Target, cell division protein ZapA from Paracoccaceae: MPEVHIAIGGRQFEVACQEGEQPFLESAAAMLDAEAQTMTEQLGRIPESRMLLMAGLLLADKTISMEDRVASLEAEITKLQTQLSDASTKPAQRIEVPVIPAGLSDSLAELAAQAEALAEDMEQAAPA

Starting nanobody, numbered sequentially along the chain: EVKLVESGGGLVQPGGSLRLSCAASGSISDFGFIGWYRQTPGKQRDLVADITSTGTTFYGDSVKGRFTISRDNTKNTVYLQMNSLKPEDTAVYYCYGLVLSGTVYWGQGTQVTVSS

A model of the two together, with the target as the first chain:
Amino acid sequence: MPEVHIAIGGRQFEVACQEGEQPFLESAAAMLDAEAQTMTEQLGRIPESRMLLMAGLLLADKTISMEDRVASLEAEITKLQTQLSDASTKPAQRIEVPVIPAGLSDSLAELAAQAEALAEDMEQAAPA
Amino acid sequence: EVKLVESGGGLVQPGGSLRLSCAASGSISDFGFIGWYRQTPGKQRDLVADITSTGTTFYGDSVKGRFTISRDNTKNTVYLQMNSLKPEDTAVYYCYGLVLSGTVYWGQGTQVTVSS
């Protein structure tokens, strides 16, 4: 059974693992060590038990934040999928007259005008 | 801006007692860890004691059994009761707080001197 030497917060640990798992264990230890180094830089020397608890809780806090971000992104994906589905099921019973949303046409024209005005302003700022 | 302000330091004889206070300008419930470090000139700071937001305590080996840390969330204050003081306890005591996003806050320090 292979053994891996890992460093967390300046302390060495030896952990047995299954063949082929060494890189994953080393990566997990590096994540804890990064949190521990952040703590040591600010607090100085930290007793081992406290260092491990602090590093673990900091990493857990980041994990919770990442889970919250994932949930938020999944909600946004669902919202966008619903909007796409609604657009594709829009009734076509009155299709004989092509309809362009009036607000979209006006918004695009306004945006185009703003872009043209900005480009003209930039050209006028350059001396002849 | 969070500020931590220590009080209660001073001169005391060996075997005596002192109680340090650390008042926070914000809620101490926001700190995952809050407590005390101490530093003797020319040496590294050492963790004396701290307490988590849920009440779990830690004590350095040299102070265990003599010092007691406690918190009062309604006063936003952490206390360090120091009993059976020894000359080796002489140091500047700093309050600290750790927010679990990773930021550490420090107080200005209060001097504790134990001498006969």

All structures and outcomes described here are computed predictions, unverified by measurement.

## Mutant 1

For p.Gly102Tyr/p.Val104Ile, the predicted outcome is a large loss of affinity relative to the parent, here the starting nanobody. Both original CDR3 residues hydrogen-bond through their backbones to target Gln42, and Val104 also rests against target Gln42 and Leu43. Larger side chains may crowd this close approach, but the mutant cannot be placed reliably on ZapA.

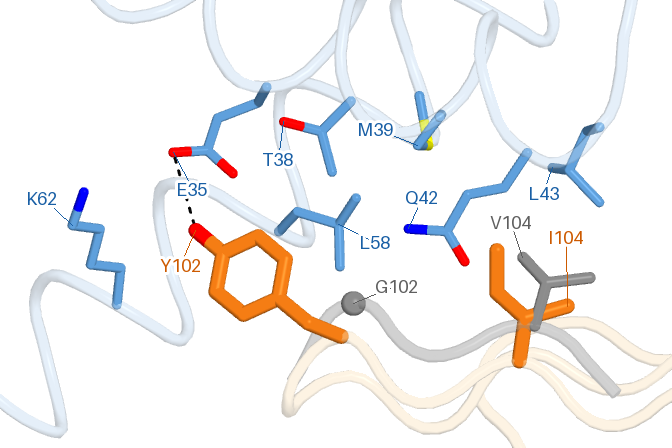
Close-up of p.Gly102Tyr/p.Val104Ile, with old side chains in gray, new ones in orange and target residues, including Gln42 and Leu43, in blue. Dashes in these pictures mark polar contacts in a single prediction; the text goes by what most predictions agree on, which may be fewer bonds.

## Mutant 2

Carrying p.Ile51Leu/p.Gly102His, the binder is expected to attach less firmly. CDR2 position 51 only grazes target Arg50 with either side chain. His102 keeps the backbone bond to target Gln42, adds a hydrogen bond to Glu35 and meets Leu58 and Lys62. These added contacts do not explain the decline.

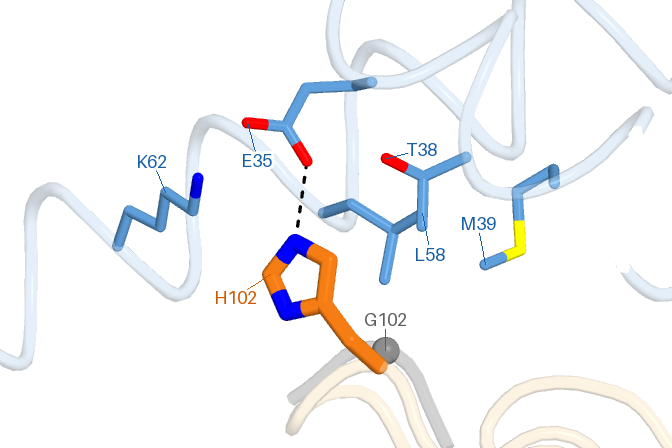
The p.Gly102His site near target Glu35, Leu58 and Lys62, with the parent overlaid on the mutant's pose.

## Mutant 3

Mutant p.Thr57Gly/p.Phe58Met/p.Leu100Pro is predicted to be strongly affinity-lowering. In the parent's CDR2, Thr57 is peripheral and Phe58 covers target Pro47 and Arg50, while CDR3 Leu100 lies against target Asp61. No dependable complex emerges, perhaps because the aromatic ring is lost or because glycine and proline reshape the loops.

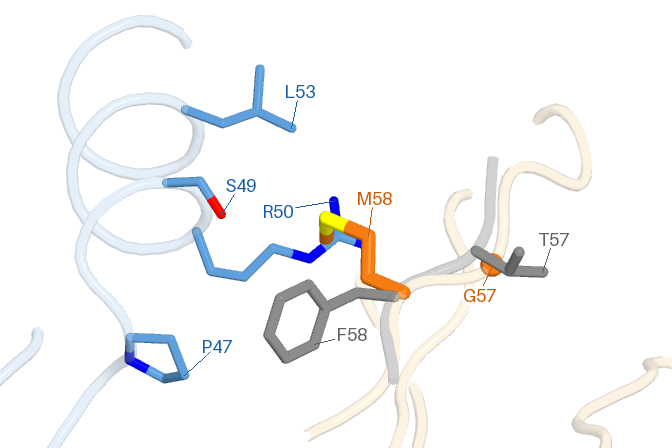
Substitutions p.Thr57Gly/p.Phe58Met overlaid on the parent's pose, near target Pro47 and Arg50.

## Mutant 4

The computed binding change for p.Phe33Leu/p.Leu98Met/p.Thr103Ser is a large decrease. In the parent, CDR1 Phe33 spans Arg50, Leu53, Met54 and Leu57 on a target helix. CDR3 Leu98 contacts target Met39 and Met54, and Thr103 skims target Gln42. The mutant's placement is uncertain, possibly because two hydrophobic contacts change shape at once.

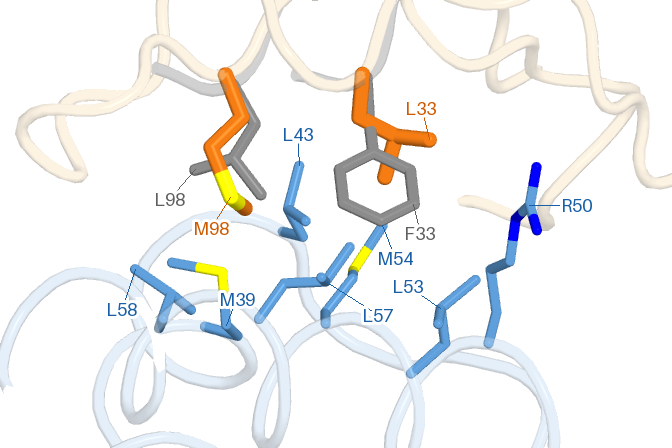
Substitutions p.Phe33Leu/p.Leu98Met overlaid on the parent's pose, near target Met39, Met54 and Leu57.

## Mutant 5

With p.Leu98Arg/p.Val99Leu/p.Ser101Gly, predicted binding goes down sharply. Binder Val99 and Ser101 hardly reach ZapA, whereas Leu98 sits against two target methionines. Burying a charge there is a plausible cause, although arginine is not tested alone and no reliable pose results.

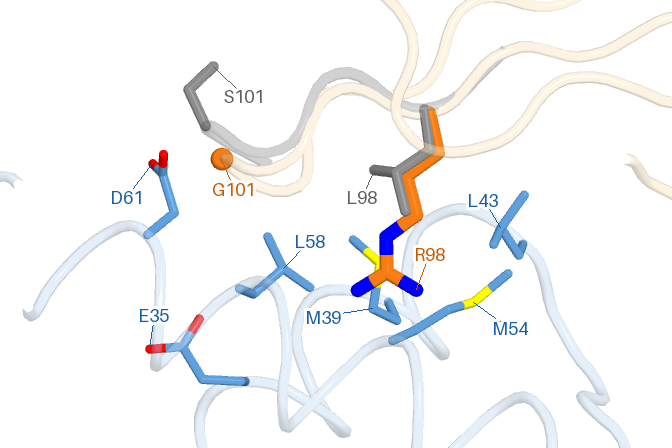
Substitutions p.Leu98Arg/p.Ser101Gly overlaid on the parent's pose, near target Met39, Met54 and Asp61.

## Mutant 6

For p.Phe33Val/p.Thr57His/p.Phe58Gln, the prediction is a large loss of affinity. The substitutions remove two binder rings that contact target Arg50, those of Phe33 and Phe58. The mutant has no well-defined binding mode, and the three effects cannot be separated.

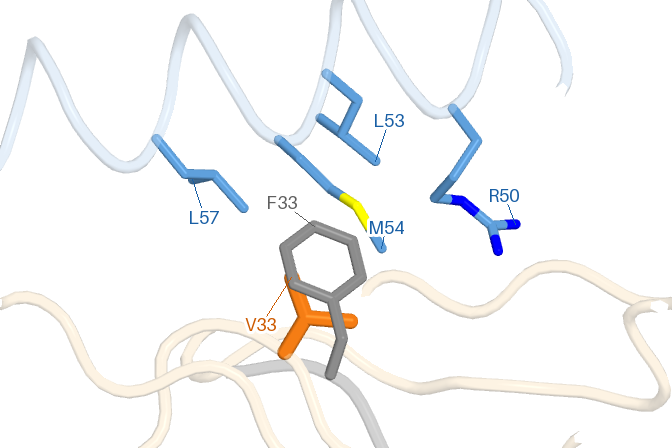
The p.Phe33Val site with target Arg50, Leu53, Met54 and Leu57.

## Mutant 7

Carrying p.Phe58Leu/p.Leu100Ile, the binder is predicted to hold ZapA less firmly. Leu58 of the binder still meets target Pro47 and Arg50, and Ile100 touches target Leu57 as well as Asp61. However, binder Val104 loses its backbone bond to target Gln42. That loss, or the smaller surface at position 58, may account for the result.

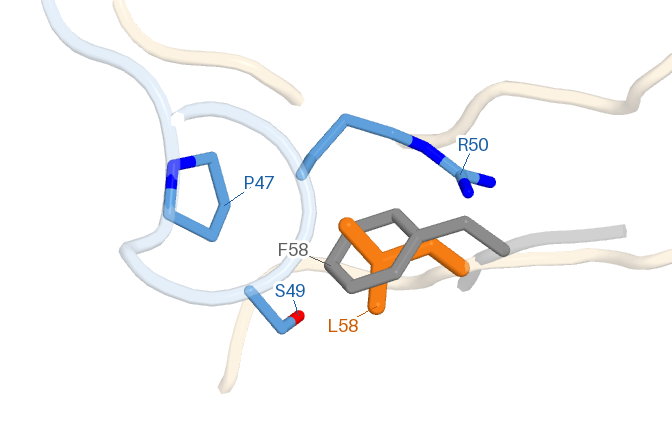
The p.Phe58Leu site with target Pro47, Ser49 and Arg50.

## Mutant 8

Mutant p.Phe33Ser/p.Leu100Ile is modelled as strongly affinity-lowering. Serine replaces the ring lying along the target helix, and no trustworthy pose is found. Because Ile100 permits a defined complex in mutant 7, position 33 is the likelier cause.

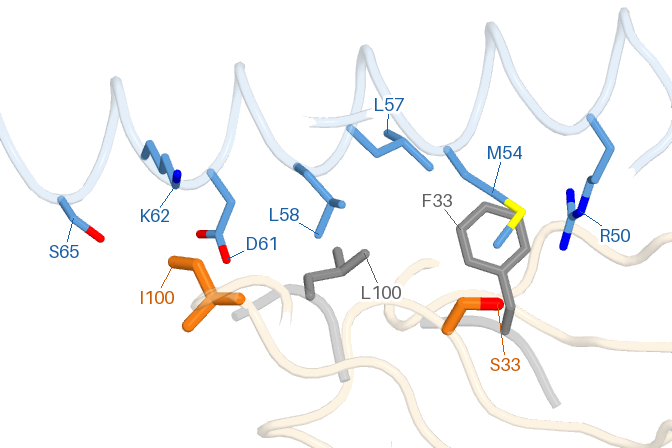
Substitutions p.Phe33Ser/p.Leu100Ile near target Arg50, Met54, Leu57 and Asp61.

## Mutant 9

The computed binding change for p.Phe33Met/p.Asp50Tyr is a large decrease. Besides replacing the CDR1 ring, this mutant removes the CDR2 carboxylate that forms a salt bridge with target Arg50. Neutral, bulky tyrosine cannot supply that charge pairing, which may contribute to the lack of a reliable complex.

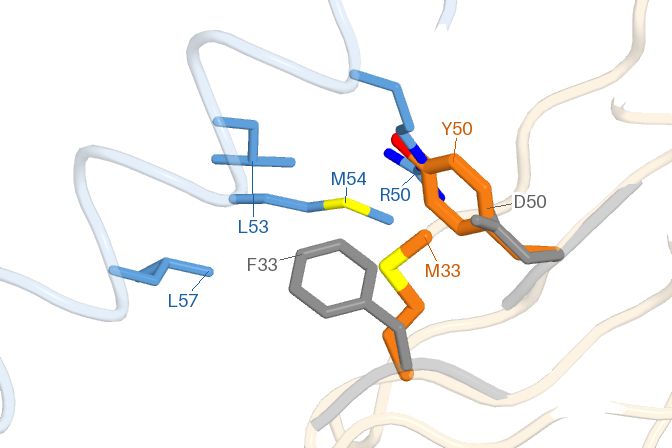
Substitutions p.Phe33Met/p.Asp50Tyr overlaid on the parent's pose, near target Arg50, Leu53 and Met54.

## Mutant 10

With p.Phe33Tyr/p.Leu100Ile, predicted binding drops steeply. As in mutant 8, the pose is unresolved and position 33 is the more probable source. Tyrosine adds only a hydroxyl, which may fit poorly where the parent's ring meets target Leu53, Met54 and Leu57.

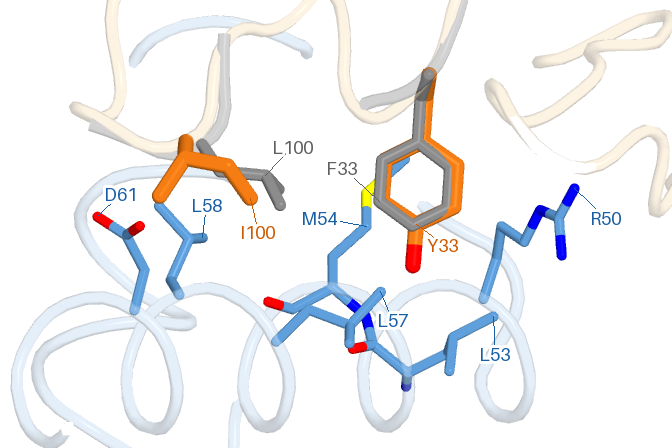
Substitutions p.Phe33Tyr/p.Leu100Ile overlaid on the parent's pose, near target Leu53, Met54, Leu57 and Asp61.

## Mutant 11

For p.Thr56Ser/p.Phe58Trp, the predicted outcome is a gain of affinity. In CDR2, Ser56 preserves threonine's backbone bond to target Arg50, and Trp58 presents a broader ring to target Pro47 and Arg50, plausibly covering them better. Binder framework Gln44 also gains packing and a hydrogen bond with target Arg45. Both substitutions are carried forward in the new parent.

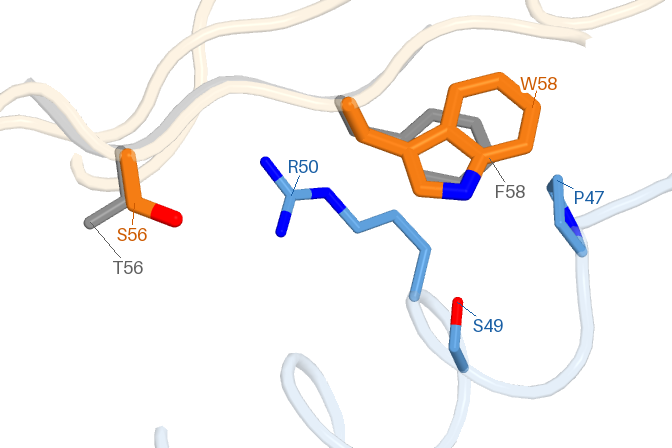
Substitutions p.Thr56Ser/p.Phe58Trp with target Pro47, Ser49 and Arg50.

## Mutant 12

Carrying p.Gly32Ala/p.Phe33Asp/p.Leu100Phe, the binder is expected to attach more firmly. Ala32 brushes target Leu57 and Leu58, where glycine has no steady contact, and Phe100 keeps leucine's contacts with target Leu57 and Asp61. Asp33 retains only target Met54, but binder Thr52 now reaches target Leu53 and Leu57, and Ser56 adds a hydrogen bond to target Arg50.

CDR2 thus appears to take over surface vacated by Phe33, although no single substitution can be credited. This mutant becomes the parent.

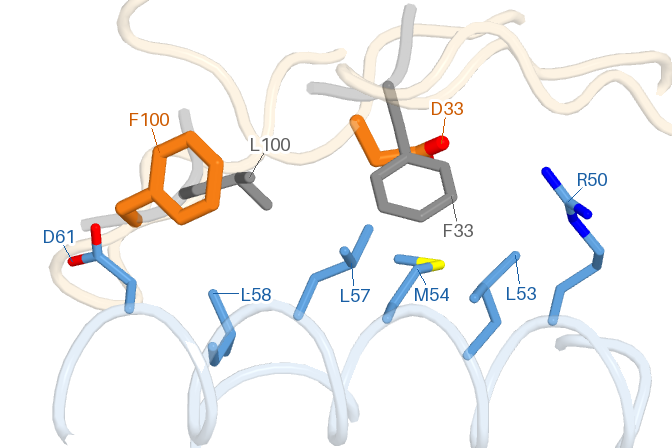
Substitutions p.Phe33Asp/p.Leu100Phe near target Arg50, Met54, Leu57 and Asp61.

## Mutant 13

Mutant p.Asp50Gly/p.Thr52Ile is predicted to be strongly affinity-lowering. Gly50 gives up the salt bridge to target Arg50, which pairs with binder Asp33 instead. Ile52 keeps target Leu53 but trades Leu57 for Arg50 and Met54. Framework Tyr37, Gln44 and Asp46 all lose their polar bonds to target Arg45, with Tyr37 turning to the target's Leu43 backbone. The replacement salt bridge apparently cannot offset this wider disruption.

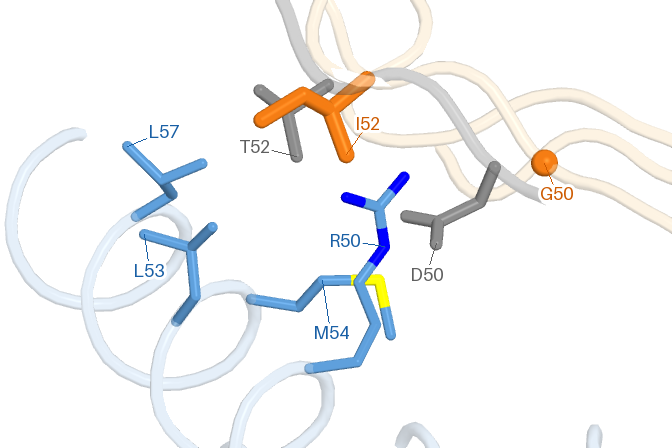
Substitutions p.Asp50Gly/p.Thr52Ile with target Arg50, Leu53, Met54 and Leu57.

## Mutant 14

The computed binding change for p.Ser56Gly/p.Leu98Val is a decrease. Gly56 loses both hydrogen bonds to target Arg50, and Val98 seems too short to reproduce leucine's packing against target Met39, Met54 and Leu58. Binder Thr52 and Phe100 also lose their contacts with target Leu53 and Leu57, respectively.

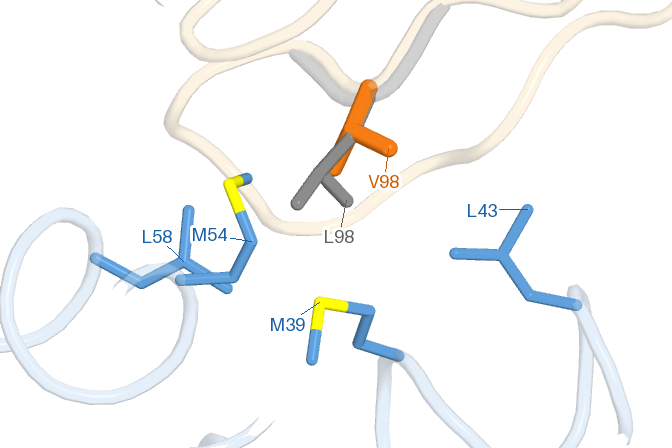
The p.Leu98Val site with target Met39, Leu43, Met54 and Leu58.

## Mutant 15

With p.Phe100Lys/p.Val104Thr, predicted binding goes down sharply. Lys100 loses target Leu57 and lies against Asp61 without forming a salt bridge. Thr104 keeps valine's contacts and adds a hydrogen bond to target Gln42. Both substitutions introduce polarity beside target leucines, which may cost more than the extra bond returns.

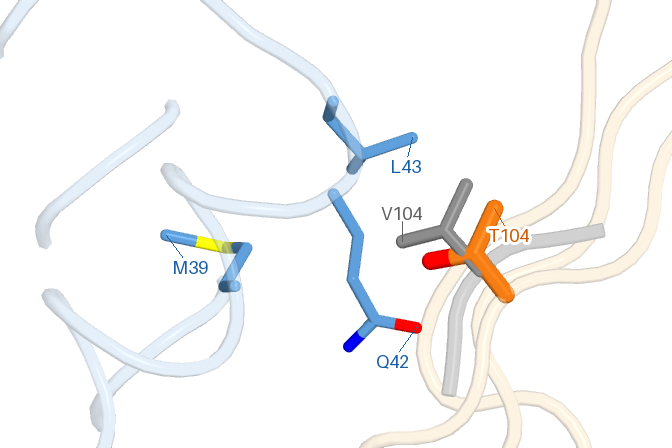
The p.Val104Thr site with target Met39, Gln42 and Leu43.

## Mutant 16

For p.Tyr96Trp/p.Val99Thr/p.Phe100Met, the prediction is a loss of affinity. In CDR3, Trp96 reaches target Met54 as well as Leu43, and position 99 stays marginal. Binder Tyr37 gains a bond to the target's Leu43 backbone. Met100, however, keeps target Asp61 but loses Leu57, which may outweigh these additions.

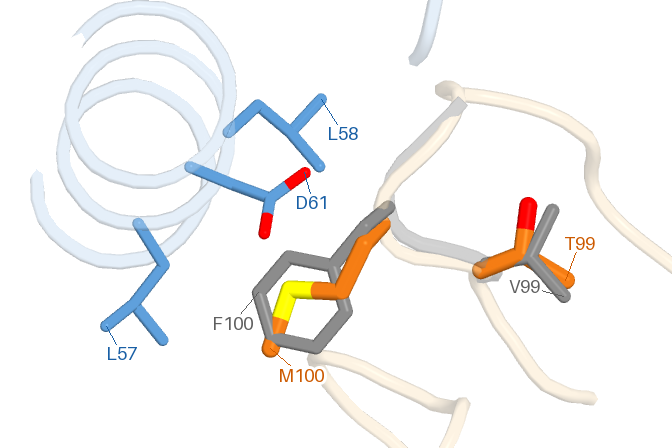
Substitutions p.Val99Thr/p.Phe100Met with target Leu57, Leu58 and Asp61.

## Mutant 17

Carrying the reversions p.Trp58Phe/p.Phe100Leu, the binder is expected to attach less firmly. Phe58 still meets target Pro47 and Arg50, and Tyr37 again bonds to the target's Leu43 backbone, but Leu100 misses target Leu57. The comparison suggests that at least one of the two larger side chains contributes.

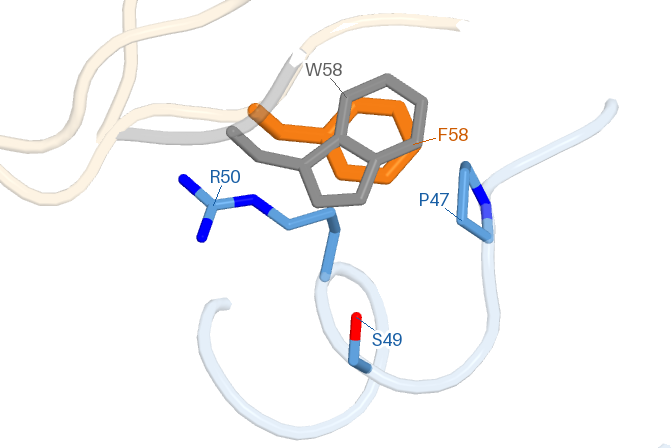
The p.Trp58Phe site with target Pro47, Ser49 and Arg50.

## Mutant 18

Mutant p.Asp33Phe/p.Trp58Phe/p.Phe100Leu is modelled as affinity-lowering. Phe33 regains target Arg50, Leu53 and Leu57, and positions 58 and 100 keep their partners. Binder Thr52 loses target Leu53 and Leu57, and Ser56 loses its backbone bond to Arg50. This is consistent with Phe33 and CDR2 competing for the same surface.

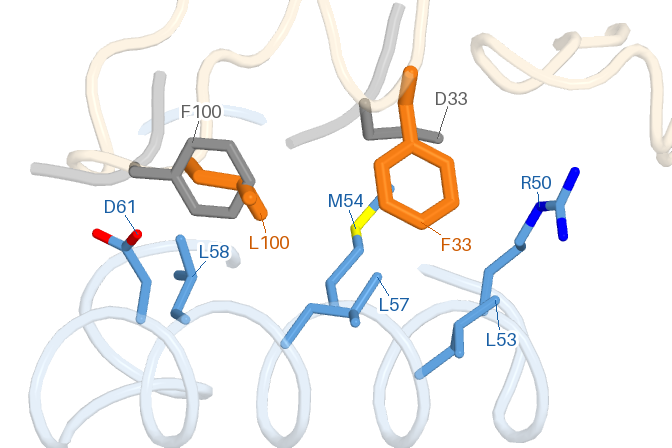
Substitutions p.Asp33Phe/p.Phe100Leu near target Arg50, Leu53, Leu57 and Asp61.

## Final design and target preferences

The best design is mutant 12, which carries p.Gly32Ala/p.Phe33Asp/p.Thr56Ser/p.Phe58Trp/p.Leu100Phe relative to the start. Its interface is confidently modelled, and its predicted binding is far better than that of the starting nanobody.

Final sequence: EVKLVESGGGLVQPGGSLRLSCAASGSISDFADIGWYRQTPGKQRDLVADITSTGSTWYGDSVKGRFTISRDNTKNTVYLQMNSLKPEDTAVYYCYGLVFSGTVYWGQGTQVTVSS

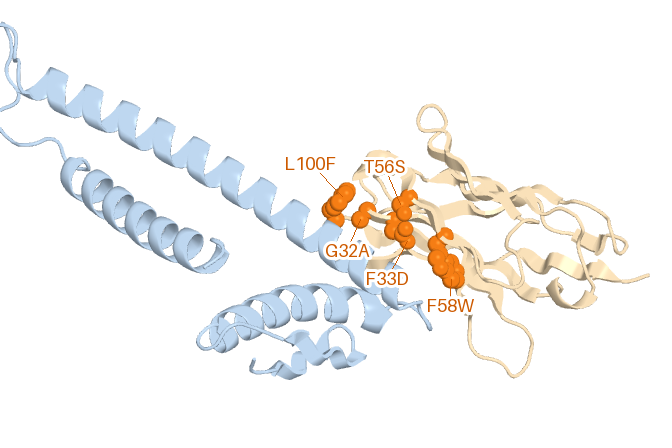
The final complex, with ZapA in pale blue, the binder in pale orange and side chains that differ from the start as orange spheres.

The predictions favor a binder that engages two target arginines. Arg50 is met by acidic Asp50, hydrogen-bonding Ser56 and a broad aromatic ring at binder position 58, which also covers target Pro47. Arg45 is held by framework Tyr37, Gln44 and Asp46.

On the target's nonpolar surface, they favor leucine at binder position 98 against Met39, Met54 and Leu58, and phenylalanine at 100 against Leu57. Binder Tyr96, Val104 and Trp106 surround target Leu43, while the backbones of Gly102 and Val104 bond to target Gln42. Position 33 depends on context: aspartate is accepted alongside Ala32, Ser56, Trp58 and Phe100, with Thr52 covering the helix, whereas every mutant replacing Phe33 in the starting nanobody fares far worse.

The predictions argue against removing Asp50, enlarging Gly102, shortening or charging Leu98, placing nonaromatic residues at 58, and adding polarity at 100 and 104. Each preference is inferred from combined substitutions, and extra contacts alone do not ensure better predicted binding.